Designing a minibinder against a bacterial cupin

The target is a bacterial cupin type-2 domain-containing protein.

Target sequence: MAFLKENNMDKEIIGPERKRYLGHTDQLMMVVIDFYDGPGEAADPPHSHPHEQISYVAAGELIVHIGDDSTRLGPGDIFTVPPNVAHTVQLLSKHVRLVDTFTPLREDFLK

Starting binder sequence: SPAARERKLVLKLAFAFVKVVVEKVQALEKEGSEEAKAKIKELEGLNDSMPKNFAKMTAEDAQKYLDEAEAVN

This is the structural model for those sequences.
């Protein structure tokens, strides 16, 4: 599909006060995640995946932890995650919007 | 502070846990046996059991997750 308008997108609830929607080609996936439960008292549990990831902060502020590194990011900032590297975030604002991109497709998100 | 130190330790232990899970799963995938597949499921199940309320996890709890992952051979 060439055009995916937000108002027509089916948003999946992925946790308390957290929603996502996504689009993809054969090899690229873009996921928009909204968190509404910040600021967090702690970072979320870390996770990893074999997929390469580039993420863009569209709104809000957070601490991003990638392996042994961490930093505070805000709107306009980008972070990258190599395959299989543990990472997580700590929300610093009530609302955070991340745009996460992956290759290959996160097929676990297509159910 | 002691509370802040515990929060940092919990996160460090949780990162170590994920790293051990990743490393063992990769090695088991190279093995490819039915026993290896069962161990992969065990590690993935342990990973999925990590509490979502991470702020209340103690360092002792995080260490138990790490110890359990390390025990899968």
């Amino acid at each position: 599909m060439a055009f995916l308008k937000e108002n027509n997108m089916d948003k999946e609830i992925i946790g308390p006060e957290r929603k996502r929607y996504l689009g993809h080609t054969d090899q690229l996936m873009m996921v928009v995640i909204d968190f509404y439960d910040g600021p967090g008292e702690a970072a979320d549990p870390p996770h990893s995946h074999p997929h390469e990831q580039i993420s863009y902060v569209a709104a809000g502020e957070l601490i991003v932890h990638i392996g042994d590194d961490s930093t505070r990011l805000g709107p306009g900032d980008i972070f990258t995650v190599p395959p299989n590297v543990a990472h997580t975030v700590q929300l610093l604002s009530k609302h955070v919007r991340l745009v996460d991109t992956f290759t290959p497709l996160r097929e676990d998100f297509l159910k | 502070s002691p509370a802040a130190r515990e929060r940092k330790l919990v996160l460090k232990l949780a990162f170590a846990f994920v790293k051990v899970v990743v490393e063992k799963v990769q090695a088991l995938e190279k093995e490819g046996s039915e026993e290896a597949k069962a161990k992969i499921k065990e590690l993935e199940g342990l990973n999925d059991s990590m509490p979502k309320n991470f702020a209340k996890m103690t360092a002792e709890d995080a260490q138990k997750y790490l110890d359990e992952a390390e025990a899968v051979n």

All structures and outcomes described here are computed by a structural model, so they are plausible predictions that no measurement has verified.

Problem: The starting design is the first incumbent. How does it respond to F15E/F54W, one substitution in helix 1 and one in helix 2?

Solution: The variant is a far poorer predicted binder. Phe15 originally rests against the target's Pro46, His65, Gly67, Ala86, His87 and Thr88, and Phe54 against target loop residues Asp44, Pro45 and Pro46. The variant cannot be placed reliably on the target. Burying a charge or fitting a larger ring could each be responsible.

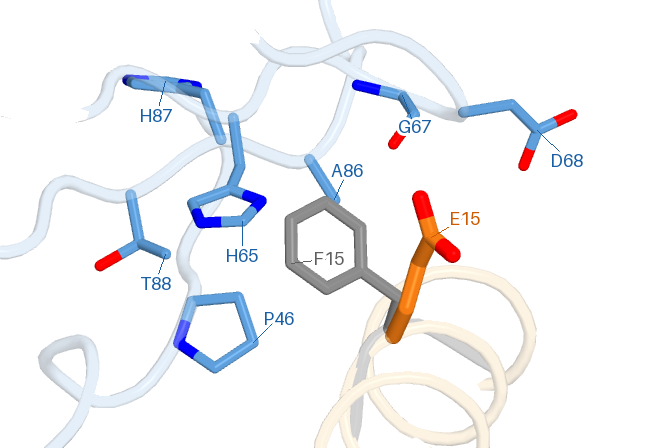
F15E overlaid on the earlier pose near target Pro46, His65 and His87, with the old side chain gray, the new one orange and target residues blue. These views use one predicted model apiece and draw its polar contacts as dashes; the text goes by what most predictions agree on, which may be fewer bonds.

Problem: What does L9Q/P51K do, changing a leucine in helix 1 and a proline in helix 2?

Solution: Predicted affinity is much higher, and this becomes the incumbent. Neither residue at position 9 keeps a target contact. Lys51 lies against target Pro45, which Pro51 only grazes, while binder Val18 loses contact with target His47. Removing a proline may steady the helix, and glutamine may suit solvent better than leucine, but neither substitution can be credited alone.

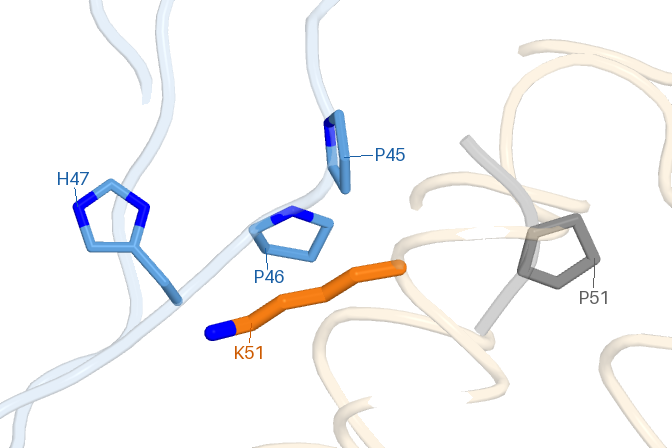
P51K near target Pro45, Pro46 and His47, with the old binder overlaid on the new pose.

Problem: How does M50L/F54S, a pair within helix 2, fare?

Solution: It underperforms badly in silico. Ser54 retains only target Pro45, losing Asp44 and Pro46, and position 50 shifts its glancing contact from target Pro46 to Pro45. A small polar side chain probably cannot replace the ring's broad surface, although M50L may contribute.

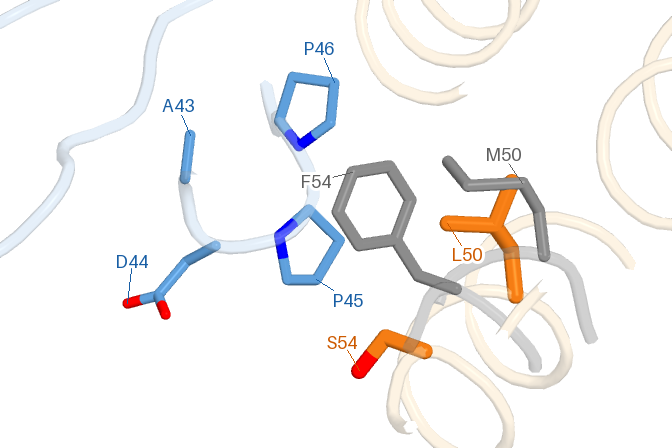
F54S and M50L beside target Asp44, Pro45 and Pro46.

Problem: What follows from reversing a charge in helix 1 with E29K?

Solution: Predicted affinity is essentially unchanged, and the incumbent stays. Neither glutamate nor lysine keeps a contact with the target, which probably explains the indifference to charge here.

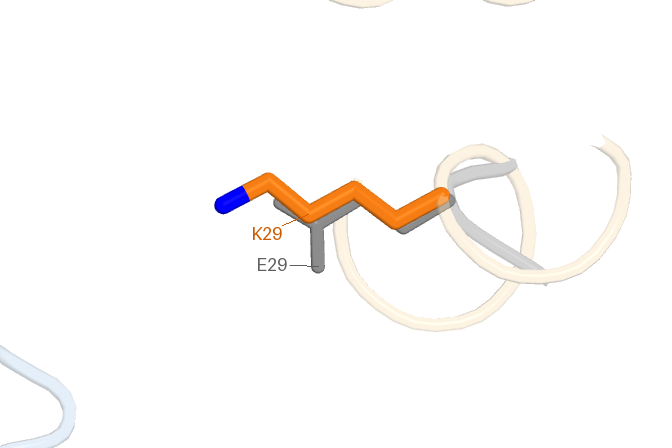
E29K, with no target residue near enough to be drawn.

Problem: How does F54L, from aromatic to aliphatic in helix 2, compare with the incumbent?

Solution: It is a much poorer predicted binder. Leu54 holds on to target Pro45 but gives up Asp44 and Pro46. Hydrophobicity alone seems insufficient: a flat aromatic face can stack against proline rings in a way that a branched chain cannot.

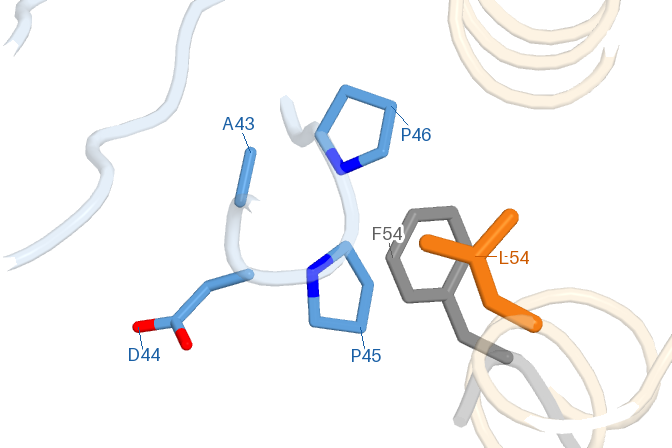
F54L beside target Asp44, Pro45 and Pro46.

Problem: What happens when L11Y puts a phenol ring on helix 1?

Solution: Predicted affinity is far lower. Leu11 touches the target's Ala43 and His65. Tyr11 keeps Ala43 and forms a hydrogen bond to its backbone, but loses His65. The new bond apparently does not repay the loss of leucine's fit between loop and strand.

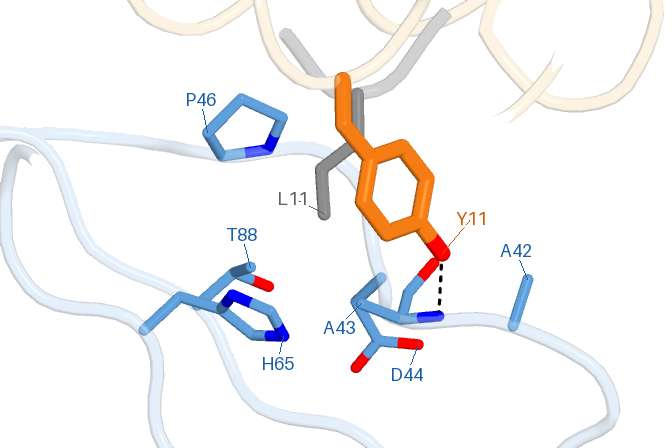
L11Y among target residues including Ala43, Pro46 and His65.

Problem: What is the effect of shortening the helix 2 lysine with K51S?

Solution: The variant performs about the same in silico, so Lys51 stays. Ser51 only brushes target Pro45, while binder Leu11 gains target Pro46. This suggests that the earlier gain owes more to removing proline, or to L9Q, than to lysine's charge or packing.

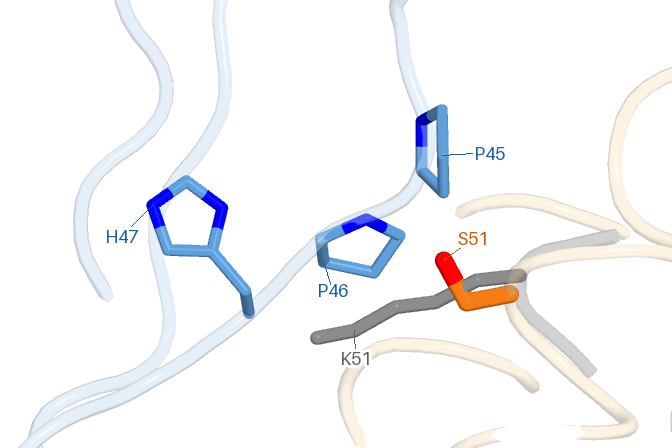
K51S near target Pro45, Pro46 and His47.

Problem: V18L adds one carbon to a helix 1 side chain. What is the result?

Solution: The variant is a poorer predicted binder. Leu18 keeps valine's contacts with target Pro46 and Ala86 and adds His47, and binder Leu11 gains target Pro46. These contacts do not explain the decline, a reminder that touching more residues need not mean fitting better.

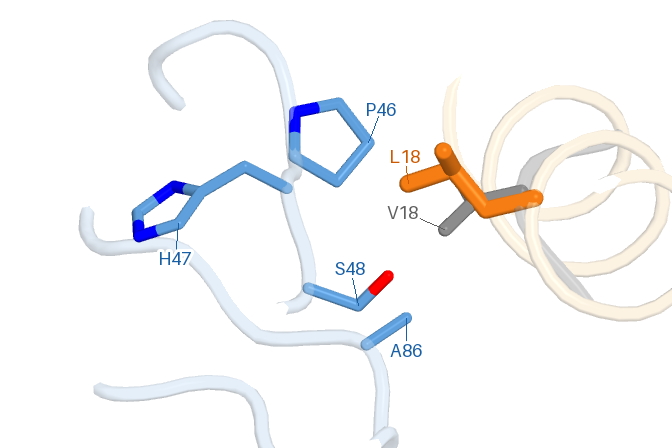
V18L beside target Pro46, His47, Ser48 and Ala86.

Problem: Where does Q26N/M50Q leave the design, with a shorter amide in helix 1 and a new one in helix 2?

Solution: It underperforms the incumbent in silico. Position 26 skims target Asn84 either way, and position 50 trades a faint contact with target Pro46 for one with Pro45. A polar amide may suit these prolines less than methionine does, but such small changes leave the cause open.

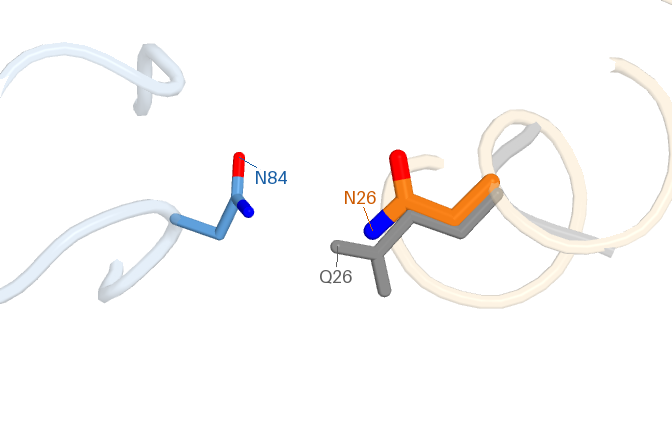
Q26N near target Asn84.

Problem: What if K51A trims the helix 2 lysine to a methyl group?

Solution: Predicted affinity holds level, and the incumbent is retained. Ala51 sits against target Pro45, as Lys51 does. Since lysine, serine and alanine perform alike, this position seems to need neither length nor positive charge.

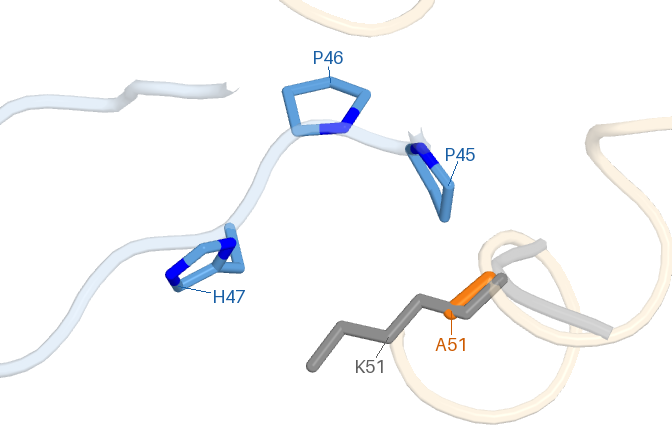
K51A near target Pro45, Pro46 and His47.

Problem: How does helix 2 take a flexible, sulfur-containing side chain in F54M?

Solution: Predicted affinity is lower. Met54 keeps the target's Pro45 and Pro46 but loses Asp44. The penalty is milder than with leucine, plausibly because the unbranched chain still reaches both prolines.

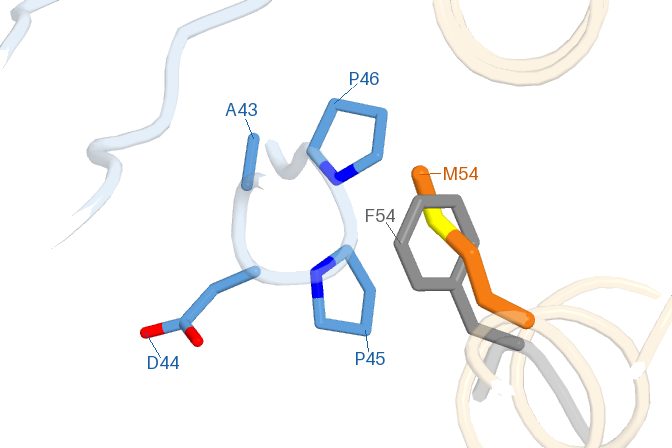
F54M beside target Asp44, Pro45 and Pro46.

Problem: And what of F54V, a compact, branched residue at the same position?

Solution: This variant underperforms by a wide margin in silico. Val54 reaches only target Pro45, leaving Asp44 and Pro46 behind. As with leucine, the large penalty accompanies losing Pro46, which supports the idea that this side chain needs to span the loop.

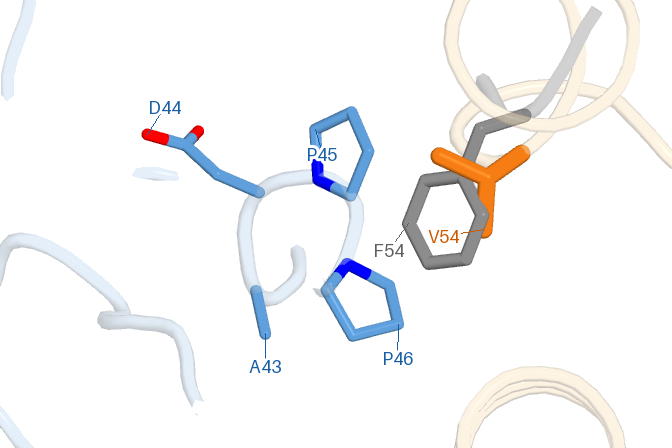
F54V beside target Asp44, Pro45 and Pro46.

Problem: This round makes two substitutions in helix 1, V22K/Q26N. How does it turn out?

Solution: The pair yields a poorer predicted binder. Lys22 meets target Asn84 as valine does, position 26 still only grazes it, and binder Val18 regains target His47. The contacts offer no clear cause. Q26N has now appeared in two underperforming pairs, but neither isolates it.

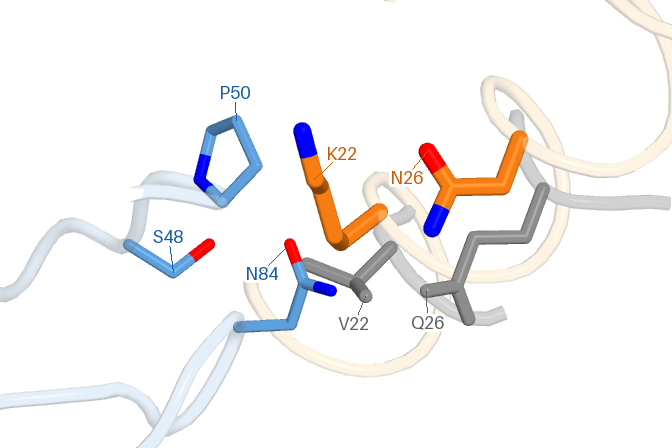
V22K and Q26N with target Ser48, Pro50 and Asn84.

Problem: What comes of L11Y/F54Y, which places tyrosines on helices 1 and 2?

Solution: Predicted affinity is much lower. In the incumbent, Leu11 bridges target Ala43 and His65 and Phe54 covers target Asp44 through Pro46, but the variant has no dependable pose to compare. L11Y alone is already very costly, so the effect of F54Y remains unknown.

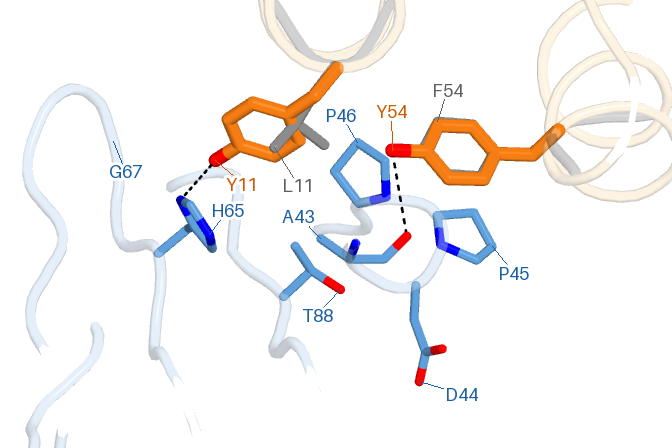
F54Y and L11Y with target residues including Ala43, Pro45, Pro46 and His65.

Problem: F15Y adds just a hydroxyl to a ring on helix 1. What does that do?

Solution: It makes a far poorer predicted binder. Tyr15 keeps target Pro46, Gly67, Ala86 and His87, but loses Thr88 and exchanges packing against His65 for a hydrogen bond to its backbone. Binder Leu11 also gains target Pro46. Accommodating the hydroxyl and stripping away its water may cost more than the bond returns.

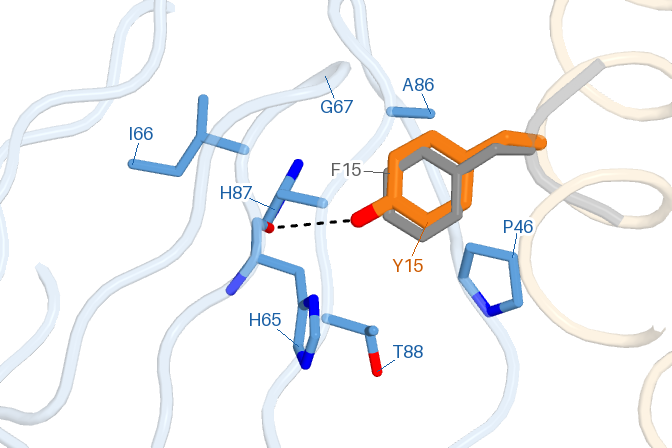
F15Y among target Pro46, His65, Gly67, Ala86, His87 and Thr88.

Problem: What is the outcome of R7V/F54M, which pairs a valine early in helix 1 with methionine in helix 2?

Solution: The combination underperforms in silico. Val7 settles against target Ala42, which Arg7 hardly reaches, while Met54 again keeps both target prolines and loses Asp44. The result resembles F54M alone, so the added contact appears not to compensate for the missing ring.

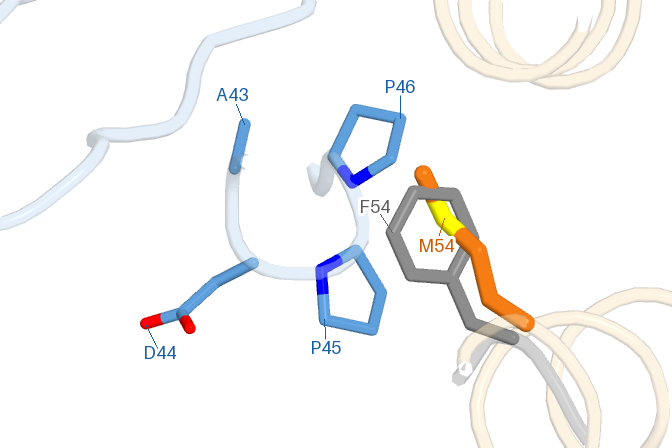
F54M with target Ala43, Asp44, Pro45 and Pro46.

Problem: How does F15V, a smaller nonpolar residue in helix 1, perform?

Solution: Its predicted affinity is lower. Val15 retains target Pro46 and Gly67 but loses His65, Ala86, His87 and Thr88, while binder Leu11 and Met50 both gain packing against target Pro46. Underfilling this site seems to cost less than introducing tyrosine's hydroxyl.

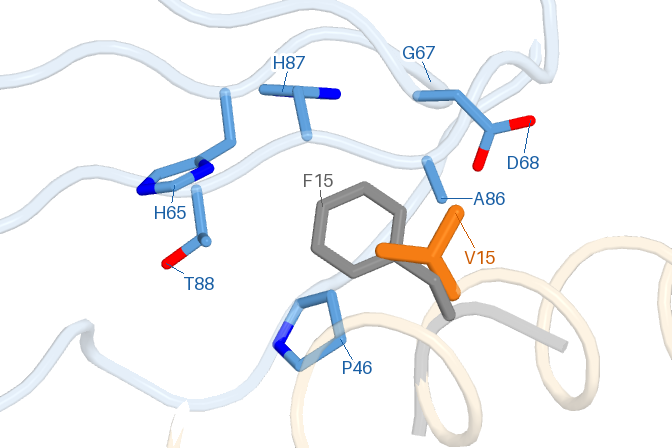
F15V among target Pro46, His65, Gly67, Ala86, His87 and Thr88.

Problem: What does F17L do at another phenylalanine of helix 1?

Solution: The variant is a better predicted binder and becomes the incumbent. Neither Phe17 nor Leu17 keeps a target contact, but binder Met50 now rests against target Pro46. The benefit is presumably indirect, perhaps through a change in how the binder's helices fit together.

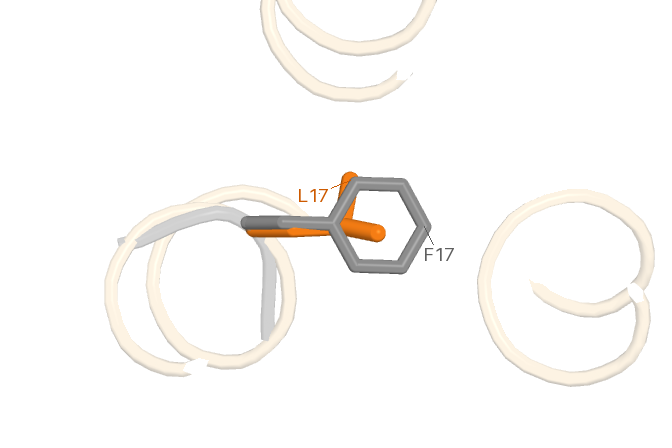
F17L, with no target residue near enough to be drawn.

The best design overall carries L9Q/F17L/P51K. It far outperforms the starting design in silico, and its interface is predicted with confidence.

Final binder sequence: SPAARERKQVLKLAFALVKVVVEKVQALEKEGSEEAKAKIKELEGLNDSMKKNFAKMTAEDAQKYLDEAEAVN

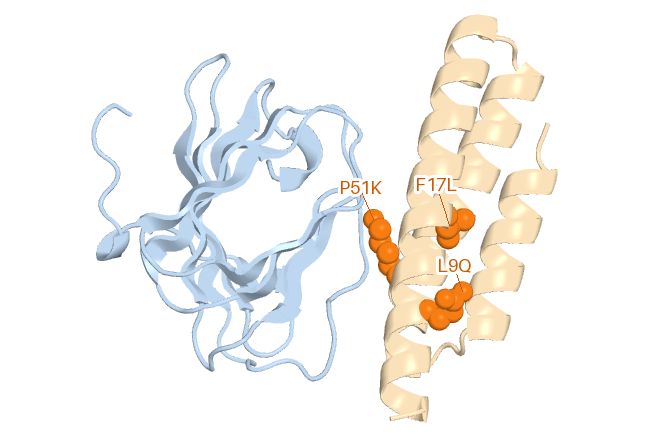
The final complex, with the target pale blue, the binder pale orange and the side chains of L9Q/F17L/P51K as orange spheres.

For this target, the predictions favor a largely nonpolar surface wrapped around the Pro45 and Pro46 loop and anchored by two phenylalanines. Binder Phe15 fills the site formed by target Pro46, His65, Gly67, Ala86, His87 and Thr88, while binder Phe54 spans target Asp44 through Pro46. Aliphatic binder residues surround them: Leu11 meets target Ala43 and His65, Ala14 meets target Pro46, Val18 meets target Pro46, His47 and Ala86, and Val22 meets target Asn84.

On helix 2, Met50 adds a contact with target Pro46, and Lys51 touches target Pro45 and His47, although alanine or serine at 51 does about as well where tested. Both predicted gains leave the anchors intact and include a substitution away from the interface, so the supporting helices deserve attention too.

The predictions argue against smaller or nonaromatic residues at 54, tyrosine or valine at 15, tyrosine at 11, leucine at 18 and, less certainly, proline at 51. At positions 11 and 15, they favor keeping close nonpolar packing over trading it for a hydrogen bond to the target's backbone.